Scientist: The target is a histidine kinase from Nitrososphaerota, possibly just one domain of it.
Its sequence: MTTAIVIDDVDTVDVFCEYLDLKNIQVLGRGHNGKSAVELYEKYRPDVVFLDLMMPEYDGFYGLENIRKVNPDSKVVIITADLRDDTAKRLSDLKPNRVFIKPYDIDKITQLLEKI
The starting minibinder: DDFDDDDEDPEEVIRDLREAREELRRVIREVRRRRANGEFMVQAVFVIRQLRIVVRKFIRGDHDDHFIRKLRRAIRTIRSYIRKLRRLLRRLRR

Predicted starting complex, target first:
């Protein structure tokens, strides 16, 4: 069974996790910022991290950077409402496994997970 | 065609987005009344909740130069779900 953590600061997390459950993906934890993302990654070592980029205080860049320090082979999927050119360059340099820009069709998540 | 995107009034586009979102909500409620739960309904609810985030960020002024293009993409996505759900409603009536 594929395992995941979900890191997002908004009320879409419950519906997103409902979708993952429908697809037999076990959500081991939920976080609210980049710092909790790192803590949950260290605790659970999930198969995939779903990480929102724009969160207050500790953002998704912080989370991605520090998760990759814990495990360079970590699978991190970025989900964001916004991706400006300067932000896109920074994100590209960190080499996330996939980036989804909101709004997106959530069935694309299933397609991604078939390849992990 | 690119010039049209740059010239559009953001307030007008956000108004169009809100109207499309309201229409999708009405269609979702009708589908729920006729048939409980399903993967497609979860997908449509997810779209609605994502758009609240985008609209909230616009209201707070957290937007960039590509914002109009994102709003247009969002409107097209909403309209796609409206069409799919209306097709479902037609089948449920039978």
């Amino acid at each position: 069974m594929t395992t995941a953590i979900v890191i997002d600061d908004v009320d879409t997390v419950d519906v997103f996790c409902e979708y993952l459950d429908l697809k037999n993906i076990q959500v081991l934890g939920r976080g609210h910022n980049g710092k909790s993302a790192v803590e949950l990654y260290e605790k659970y070592r999930p198969d995939v991290v779903f990480l929102d980029l724009m969160m207050p205080e500790y953002d998704g860049f912080y989370g991605l950077e520090n998760i990759r320090k814990v495990n360079p082979d970590s699978k991190v999927v970025i989900i964001t409402a916004d991706l400006r050119d300067d932000t896109a360059k920074r994100l590209s340099d960190l080499k996330p496994n996939r980036v989804f820009i909101k709004p997106y069709d959530i069935d694309k998540i299933t397609q991604l997970l078939e390849k992990i | 065609d690119d010039f049209d995107d740059d010239d559009e009034d953001p307030e007008e586009v956000i108004r169009d987005l809100r109207e499309a979102r309201e229409e999708l909500r009405r269609v979702i409620r009708e589908v729920r009344r006729r048939r409980a739960n399903g993967e497609f309904m979860v997908q449509a609810v997810f779209v609605i909740r994502q758009l609240r985030i985008v609209v909230r960020k616009f209201i707070r002024g957290d937007h960039d130069d590509h914002f109009i293009r994102k709003l247009r993409r969002a409107i097209r996505t909403i309209r796609s779900y409206i069409r799919k759900l209306r097709r479902l409603l037609r089948r449920l009536r039978r």
What is the site like?

Colleague: The target's helices contribute V15, F16, E18, Y19, L22, K23, I106 and D107, and its loops add V10 to T12, A81 to L83 and K102 to D105. All the structures and outcomes here are computed rather than measured, with each design judged at its predicted interface.

Scientist: The first candidate is R49Y/A74V, in the binder's second and third helices. How does it fare?

Colleague: It is predicted to bind more weakly than the start. Neither design settles into a reliable pose, so contacts can't explain the difference. The start remains the current lead.

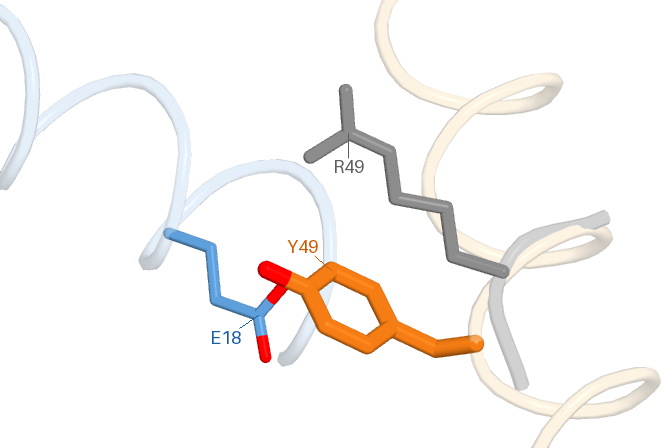
R49Y near target E18, with the old binder laid onto the new pose; old side chains are gray, new ones orange and target residues blue. Only one of the repeated predictions is pictured each time, with dashes for its possible hydrogen bonds; the discussion ignores those that don't recur across predictions.

Scientist: What about I53V, in the second helix?

Colleague: Predicted affinity is about the same. Valine is one carbon smaller, but the placement is still uncertain, so this says little about the position.

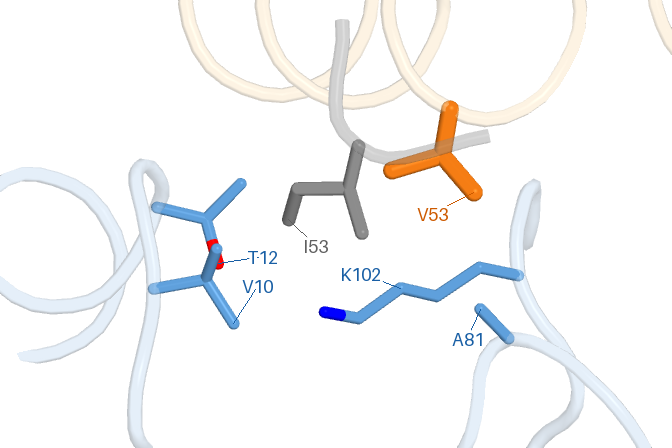
I53V with target V10, T12, A81 and K102.

Scientist: And Q43K/V45R, in the same helix?

Colleague: That is predicted to improve binding, and a well-defined pose appears. Binder K43 lies against target Y19 and I106 and forms a salt bridge with D107, while binder R45 rests on target V15 and pairs with E18. Both side chains have a greasy stem and a positive tip, which plausibly suits hydrophobic surface bordered by acids. The two edits share the credit, and this becomes the current lead.

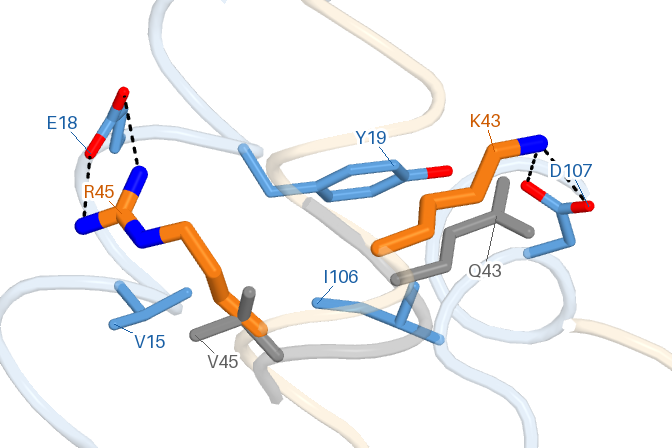
Q43K/V45R with target V15, E18, Y19, I106 and D107.

Scientist: What does F46A/K57E do to that design?

Colleague: Predicted affinity is far lower, and the pose becomes unreliable. In the current lead, binder F46 nestles among target V15, F16, Y104 and I106, and binder K57 pairs with target D82. Alanine would leave that hydrophobic patch uncovered, and glutamate would face a like charge. Either could be responsible.

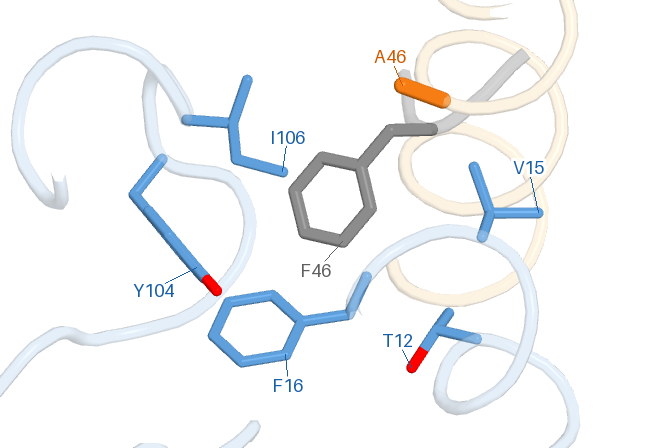
F46A, laid onto the earlier design's pose, with target T12, V15, F16, Y104 and I106.

Scientist: Suppose the edit is K43W.

Colleague: The binder is predicted to bind far more weakly, with no dependable placement. Tryptophan can't replace the lysine's salt bridge to target D107, and its rigid rings may fit poorly where the flexible chain touches Y19 and I106.

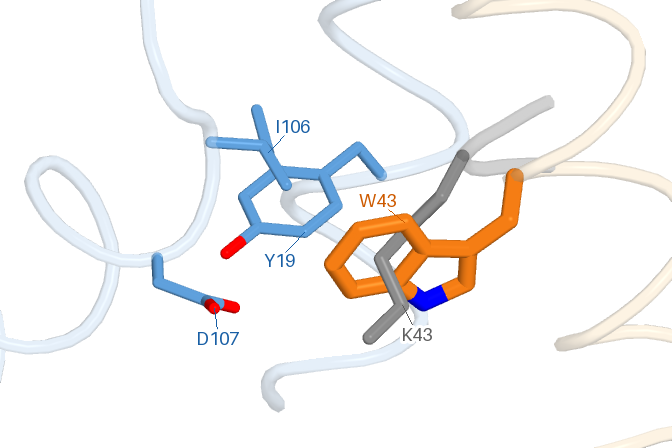
K43W with target Y19, I106 and D107.

Scientist: How about E39Q/F46W?

Colleague: It is predicted to impair binding, and again the pose is uncertain. Binder E39 touches target L22 and pairs with K23, though it is also near the like-charged D107. Glutamine gives up both the attraction and the repulsion, while tryptophan may be too bulky for F46's place. Their effects can't be separated.

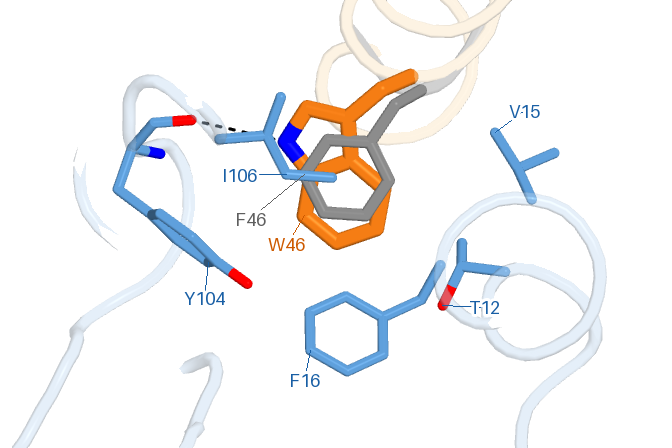
F46W with target T12, V15, F16, Y104 and I106.

Scientist: What happens with R25E, in the first helix?

Colleague: Predicted binding is essentially unchanged. Neither residue makes lasting contact with the target, which probably explains why reversing the charge is tolerated. Binder K57 picks up a contact with target A81, to no evident benefit.

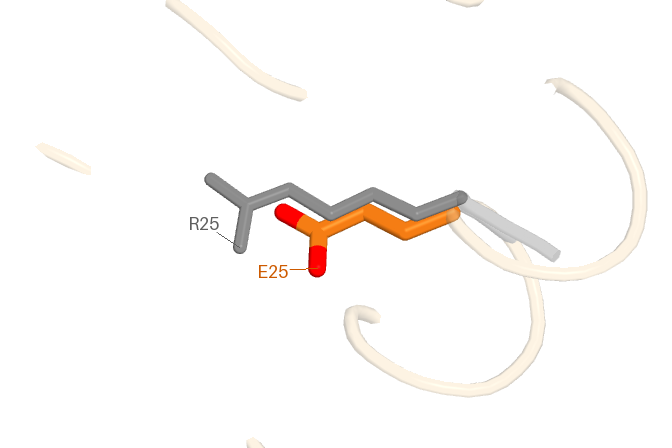
R25E, with no target residue close enough to be drawn.

Scientist: And R45L, back in the second helix?

Colleague: Predicted affinity is lower, and the pose is no longer well defined. Leucine could in principle cover target V15 as the arginine does, but it can't pair with E18. That suggests the charge matters here.

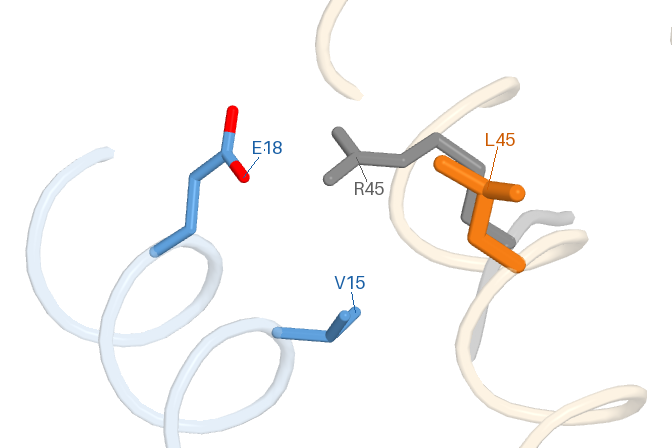
R45L with target V15 and E18.

Scientist: One turn along, what does R49E do?

Colleague: It makes little difference to predicted affinity. Binder R49 hydrogen-bonds to the backbone of target D11 and touches T12 and V15, whereas glutamate keeps only T12. Elsewhere, binder D64 is no longer close to the like-charged target D82. Either that compensates, or the arginine's contacts add little.

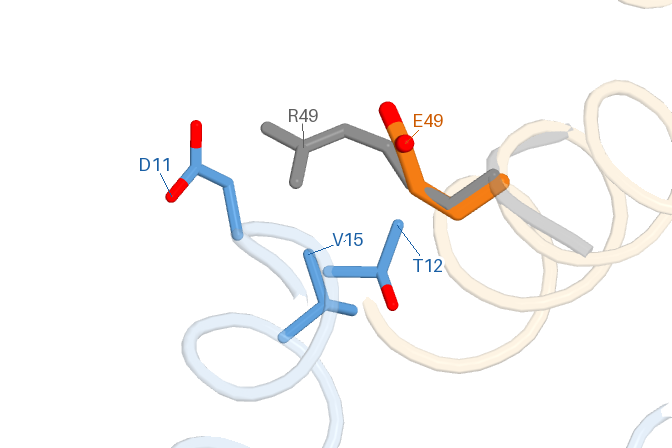
R49E with target D11, T12 and V15.

Scientist: How does R52A compare?

Colleague: It is predicted to bind about as tightly. Binder R52 has a salt bridge with target D11, and alanine loses touch with the target altogether. Salt bridges exposed to water often contribute little, which may be the case here. The current lead is still Q43K/V45R.

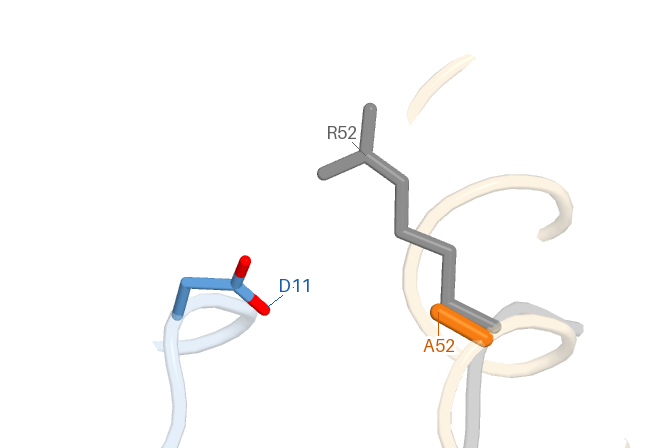
R52A with target D11.

Scientist: What about Y81L, in the third helix?

Colleague: That candidate is predicted to bind far more tightly. The tyrosine only grazes target D105, whereas leucine sits against both Y104 and D105. Binder T77 and I78 now reach target P103, and binder R56 pairs with target D11. Binder K43 gives up its contacts with target Y19 and I106, and binder Q50 stops resting against target Y104. The smaller side chain seems to let the third helix settle onto this loop. Y81L joins Q43K/V45R in the current lead.

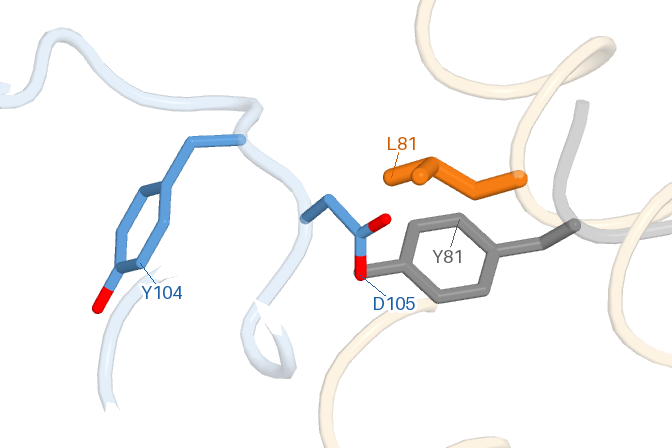
Y81L with target Y104 and D105, the old binder laid onto the new pose.

Scientist: From there, what does I53K/K57R do?

Colleague: It is predicted to impair binding. Binder I53 lies against target K102. Lysine there touches target A81 and pairs with D52, but brings a positive charge close to K102. Arginine at binder position 57 keeps the hydrogen bond to target A81's backbone and adds a salt bridge with D82. Meanwhile binder F46 and R49 lose target T12. The new salt bridges apparently don't make up for the repulsion and lost packing.

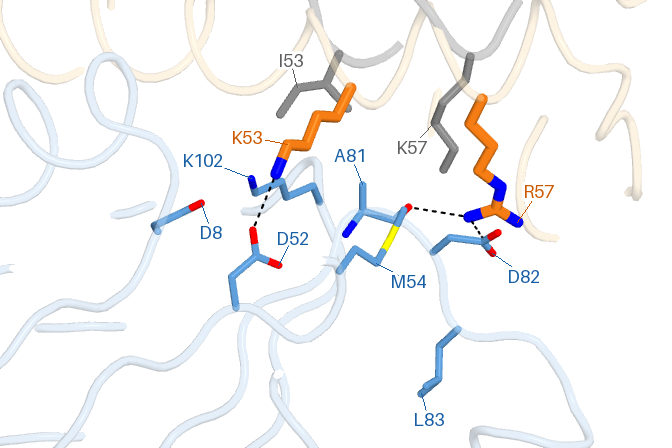
I53K/K57R with target D52, A81, D82 and K102.

Scientist: And V42F, in the second helix?

Colleague: Predicted affinity is far lower. Phenylalanine touches the same target residues as valine, E18, Y19 and L22, but binder I53 loses target K102. The ring may be too large and lever the helix away, though the contacts alone don't account for so big a drop.

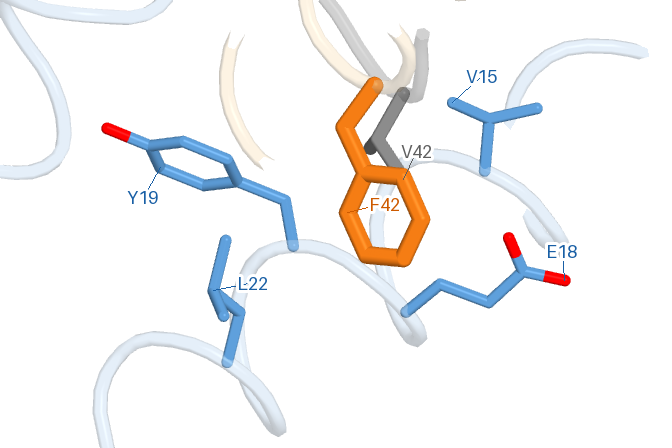
V42F with target V15, E18, Y19 and L22.

Scientist: How does G38Q/I53K fare?

Colleague: It is predicted to bind far more weakly. Glutamine leans on target L22, which the glycine only brushes, and binder K43 regains target Y19. Binder K53 pairs with target D9 this time, but again sits near the positive K102, and binder K57 loses its hydrogen bond to target A81. The lysine is a suspect, though this pair doesn't isolate it.

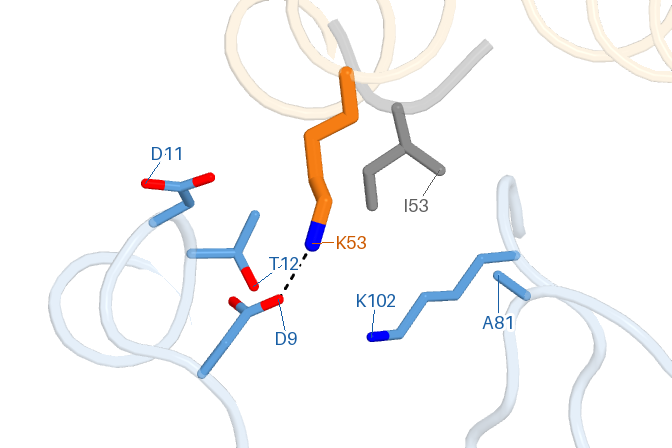
I53K with target D9, D11, T12, A81 and K102.

Scientist: What about F46W/R49K?

Colleague: Predicted affinity is lower. Binder K49 keeps the arginine's contacts, and binder E39 gains one with target L22. Tryptophan still touches target V15, F16, Y104 and I106, but loses T12. It also hydrogen-bonds to Y104's backbone, while binder Q50 loses its own bond there. The larger ring may be displacing a useful interaction, although R49K could contribute too.

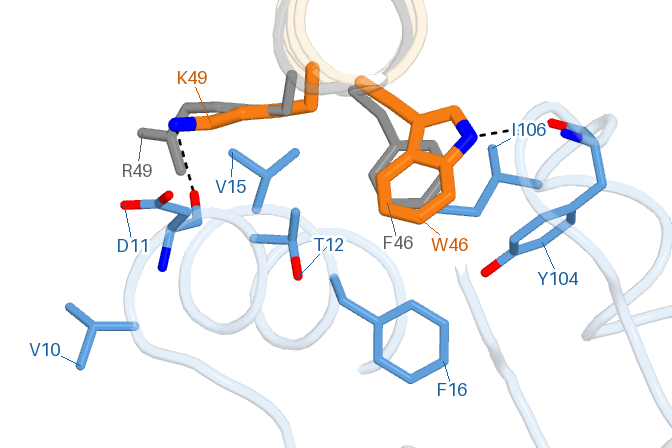
F46W/R49K with target D11, T12, V15, F16, Y104 and I106.

Scientist: And G38Q/R49V?

Colleague: Predicted binding stays about level. Binder Q38 again rests on target L22. Valine at binder position 49 keeps target T12 but loses V15 and the hydrogen bond to D11, and binder F46 also loses T12. The edits could each be neutral, or could cancel.

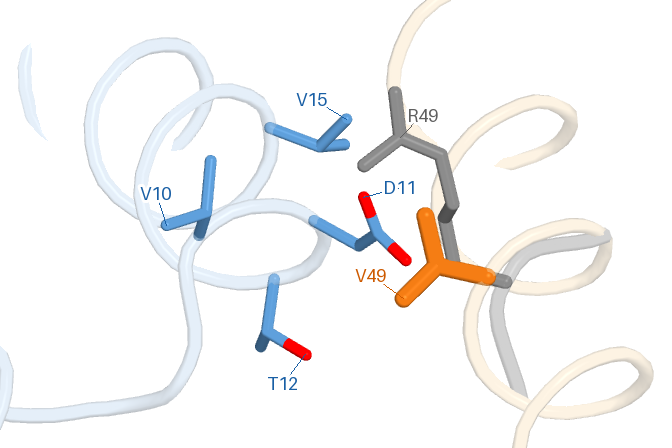
R49V with target V10, D11, T12 and V15.

Scientist: What does R49V do alone?

Colleague: Predicted affinity again holds steady, with the same contacts lost. So G38Q seems to do little, and, as R49E suggests, the arginine's hydrogen bond looks dispensable.

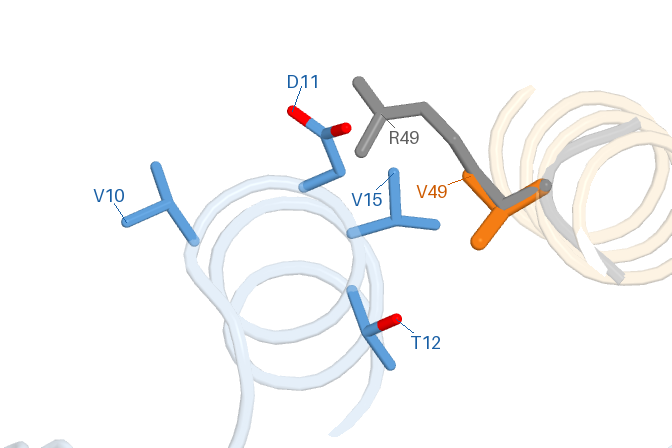
R49V alone, with target V10, D11, T12 and V15.

Scientist: How about K57R/I78L, across the second and third helices?

Colleague: It is predicted to bind about as tightly as the current lead, which stays in place. Binder R57 keeps the hydrogen bond to target A81, shifts its packing to D82 and forms a salt bridge there. Binder L78 touches target P103 just as isoleucine does. Binder V54 also reaches P103, while binder F46 loses target T12. These conservative swaps preserve charge and hydrophobicity, which may be why they are tolerated.

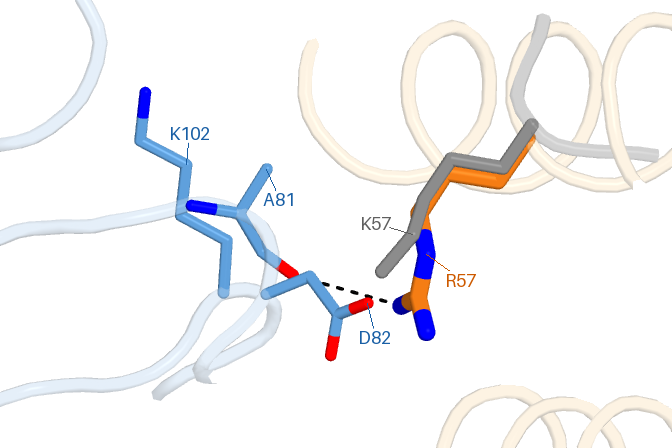
K57R with target A81, D82 and K102.

Scientist: And I53K by itself?

Colleague: It is predicted to impair binding severely. The isoleucine's contact with target K102 is gone, and lysine merely skims D9. Binder F46 and R49 lose target T12, and binder K57 loses its hydrogen bond to target A81. A compact hydrophobic side chain probably suits the stem of K102 better than another positive charge. This also makes I53K the likely culprit in both pairs containing it.

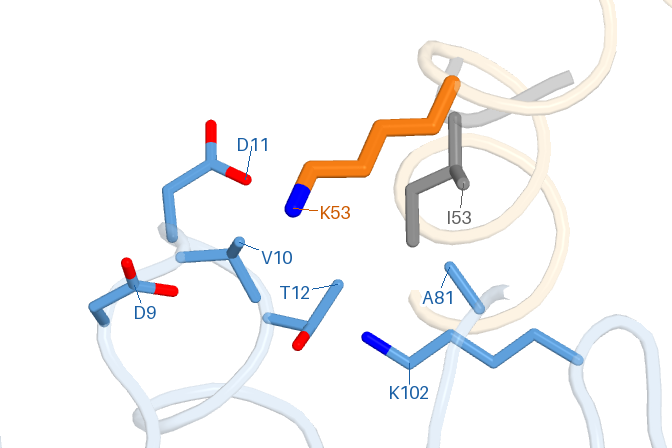
I53K with target D9, V10, D11, T12, A81 and K102.

Scientist: Which design comes out best overall?

Colleague: The one carrying Q43K/V45R/Y81L. It is predicted to bind far more tightly than the start, with a well-defined interface.
Its sequence: DDFDDDDEDPEEVIRDLREAREELRRVIREVRRRRANGEFMVKARFVIRQLRIVVRKFIRGDHDDHFIRKLRRAIRTIRSLIRKLRRLLRRLRR

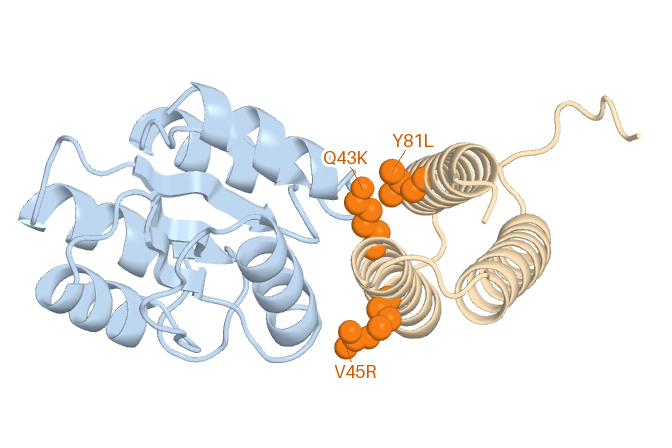
The whole final complex, with the target pale blue, the binder pale orange and side chains that differ from the start as orange spheres.

Scientist: So what does this target want from a binder?

Colleague: The predictions favor a snug hydrophobic center with complementary charges around it. On the second helix, that means a small V42 against target E18, Y19 and L22, an uncharged I53 against target K102, and F46 over the patch around target V15, F16, Y104 and I106. The case for phenylalanine rests on paired edits only. Positive side chains at binder positions 43 and 45 meet target D107 and E18.

On the third helix, they favor leucine over tyrosine at binder position 81, against target Y104 and D105, with binder A74, T77 and I78 around target P103. Binder E39, Q50, K57 and K84 add polar contacts, though none is tested alone. Binder positions 25, 38, 49 and 52 appear to allow some freedom.

The predictions argue against a bulky ring at binder position 42, lysine at 53, hydrophobic replacements for the charges at 43 and 45 and, less certainly, alanine or tryptophan at 46. An extra salt bridge is no guarantee of higher predicted affinity, especially when nearby packing is lost.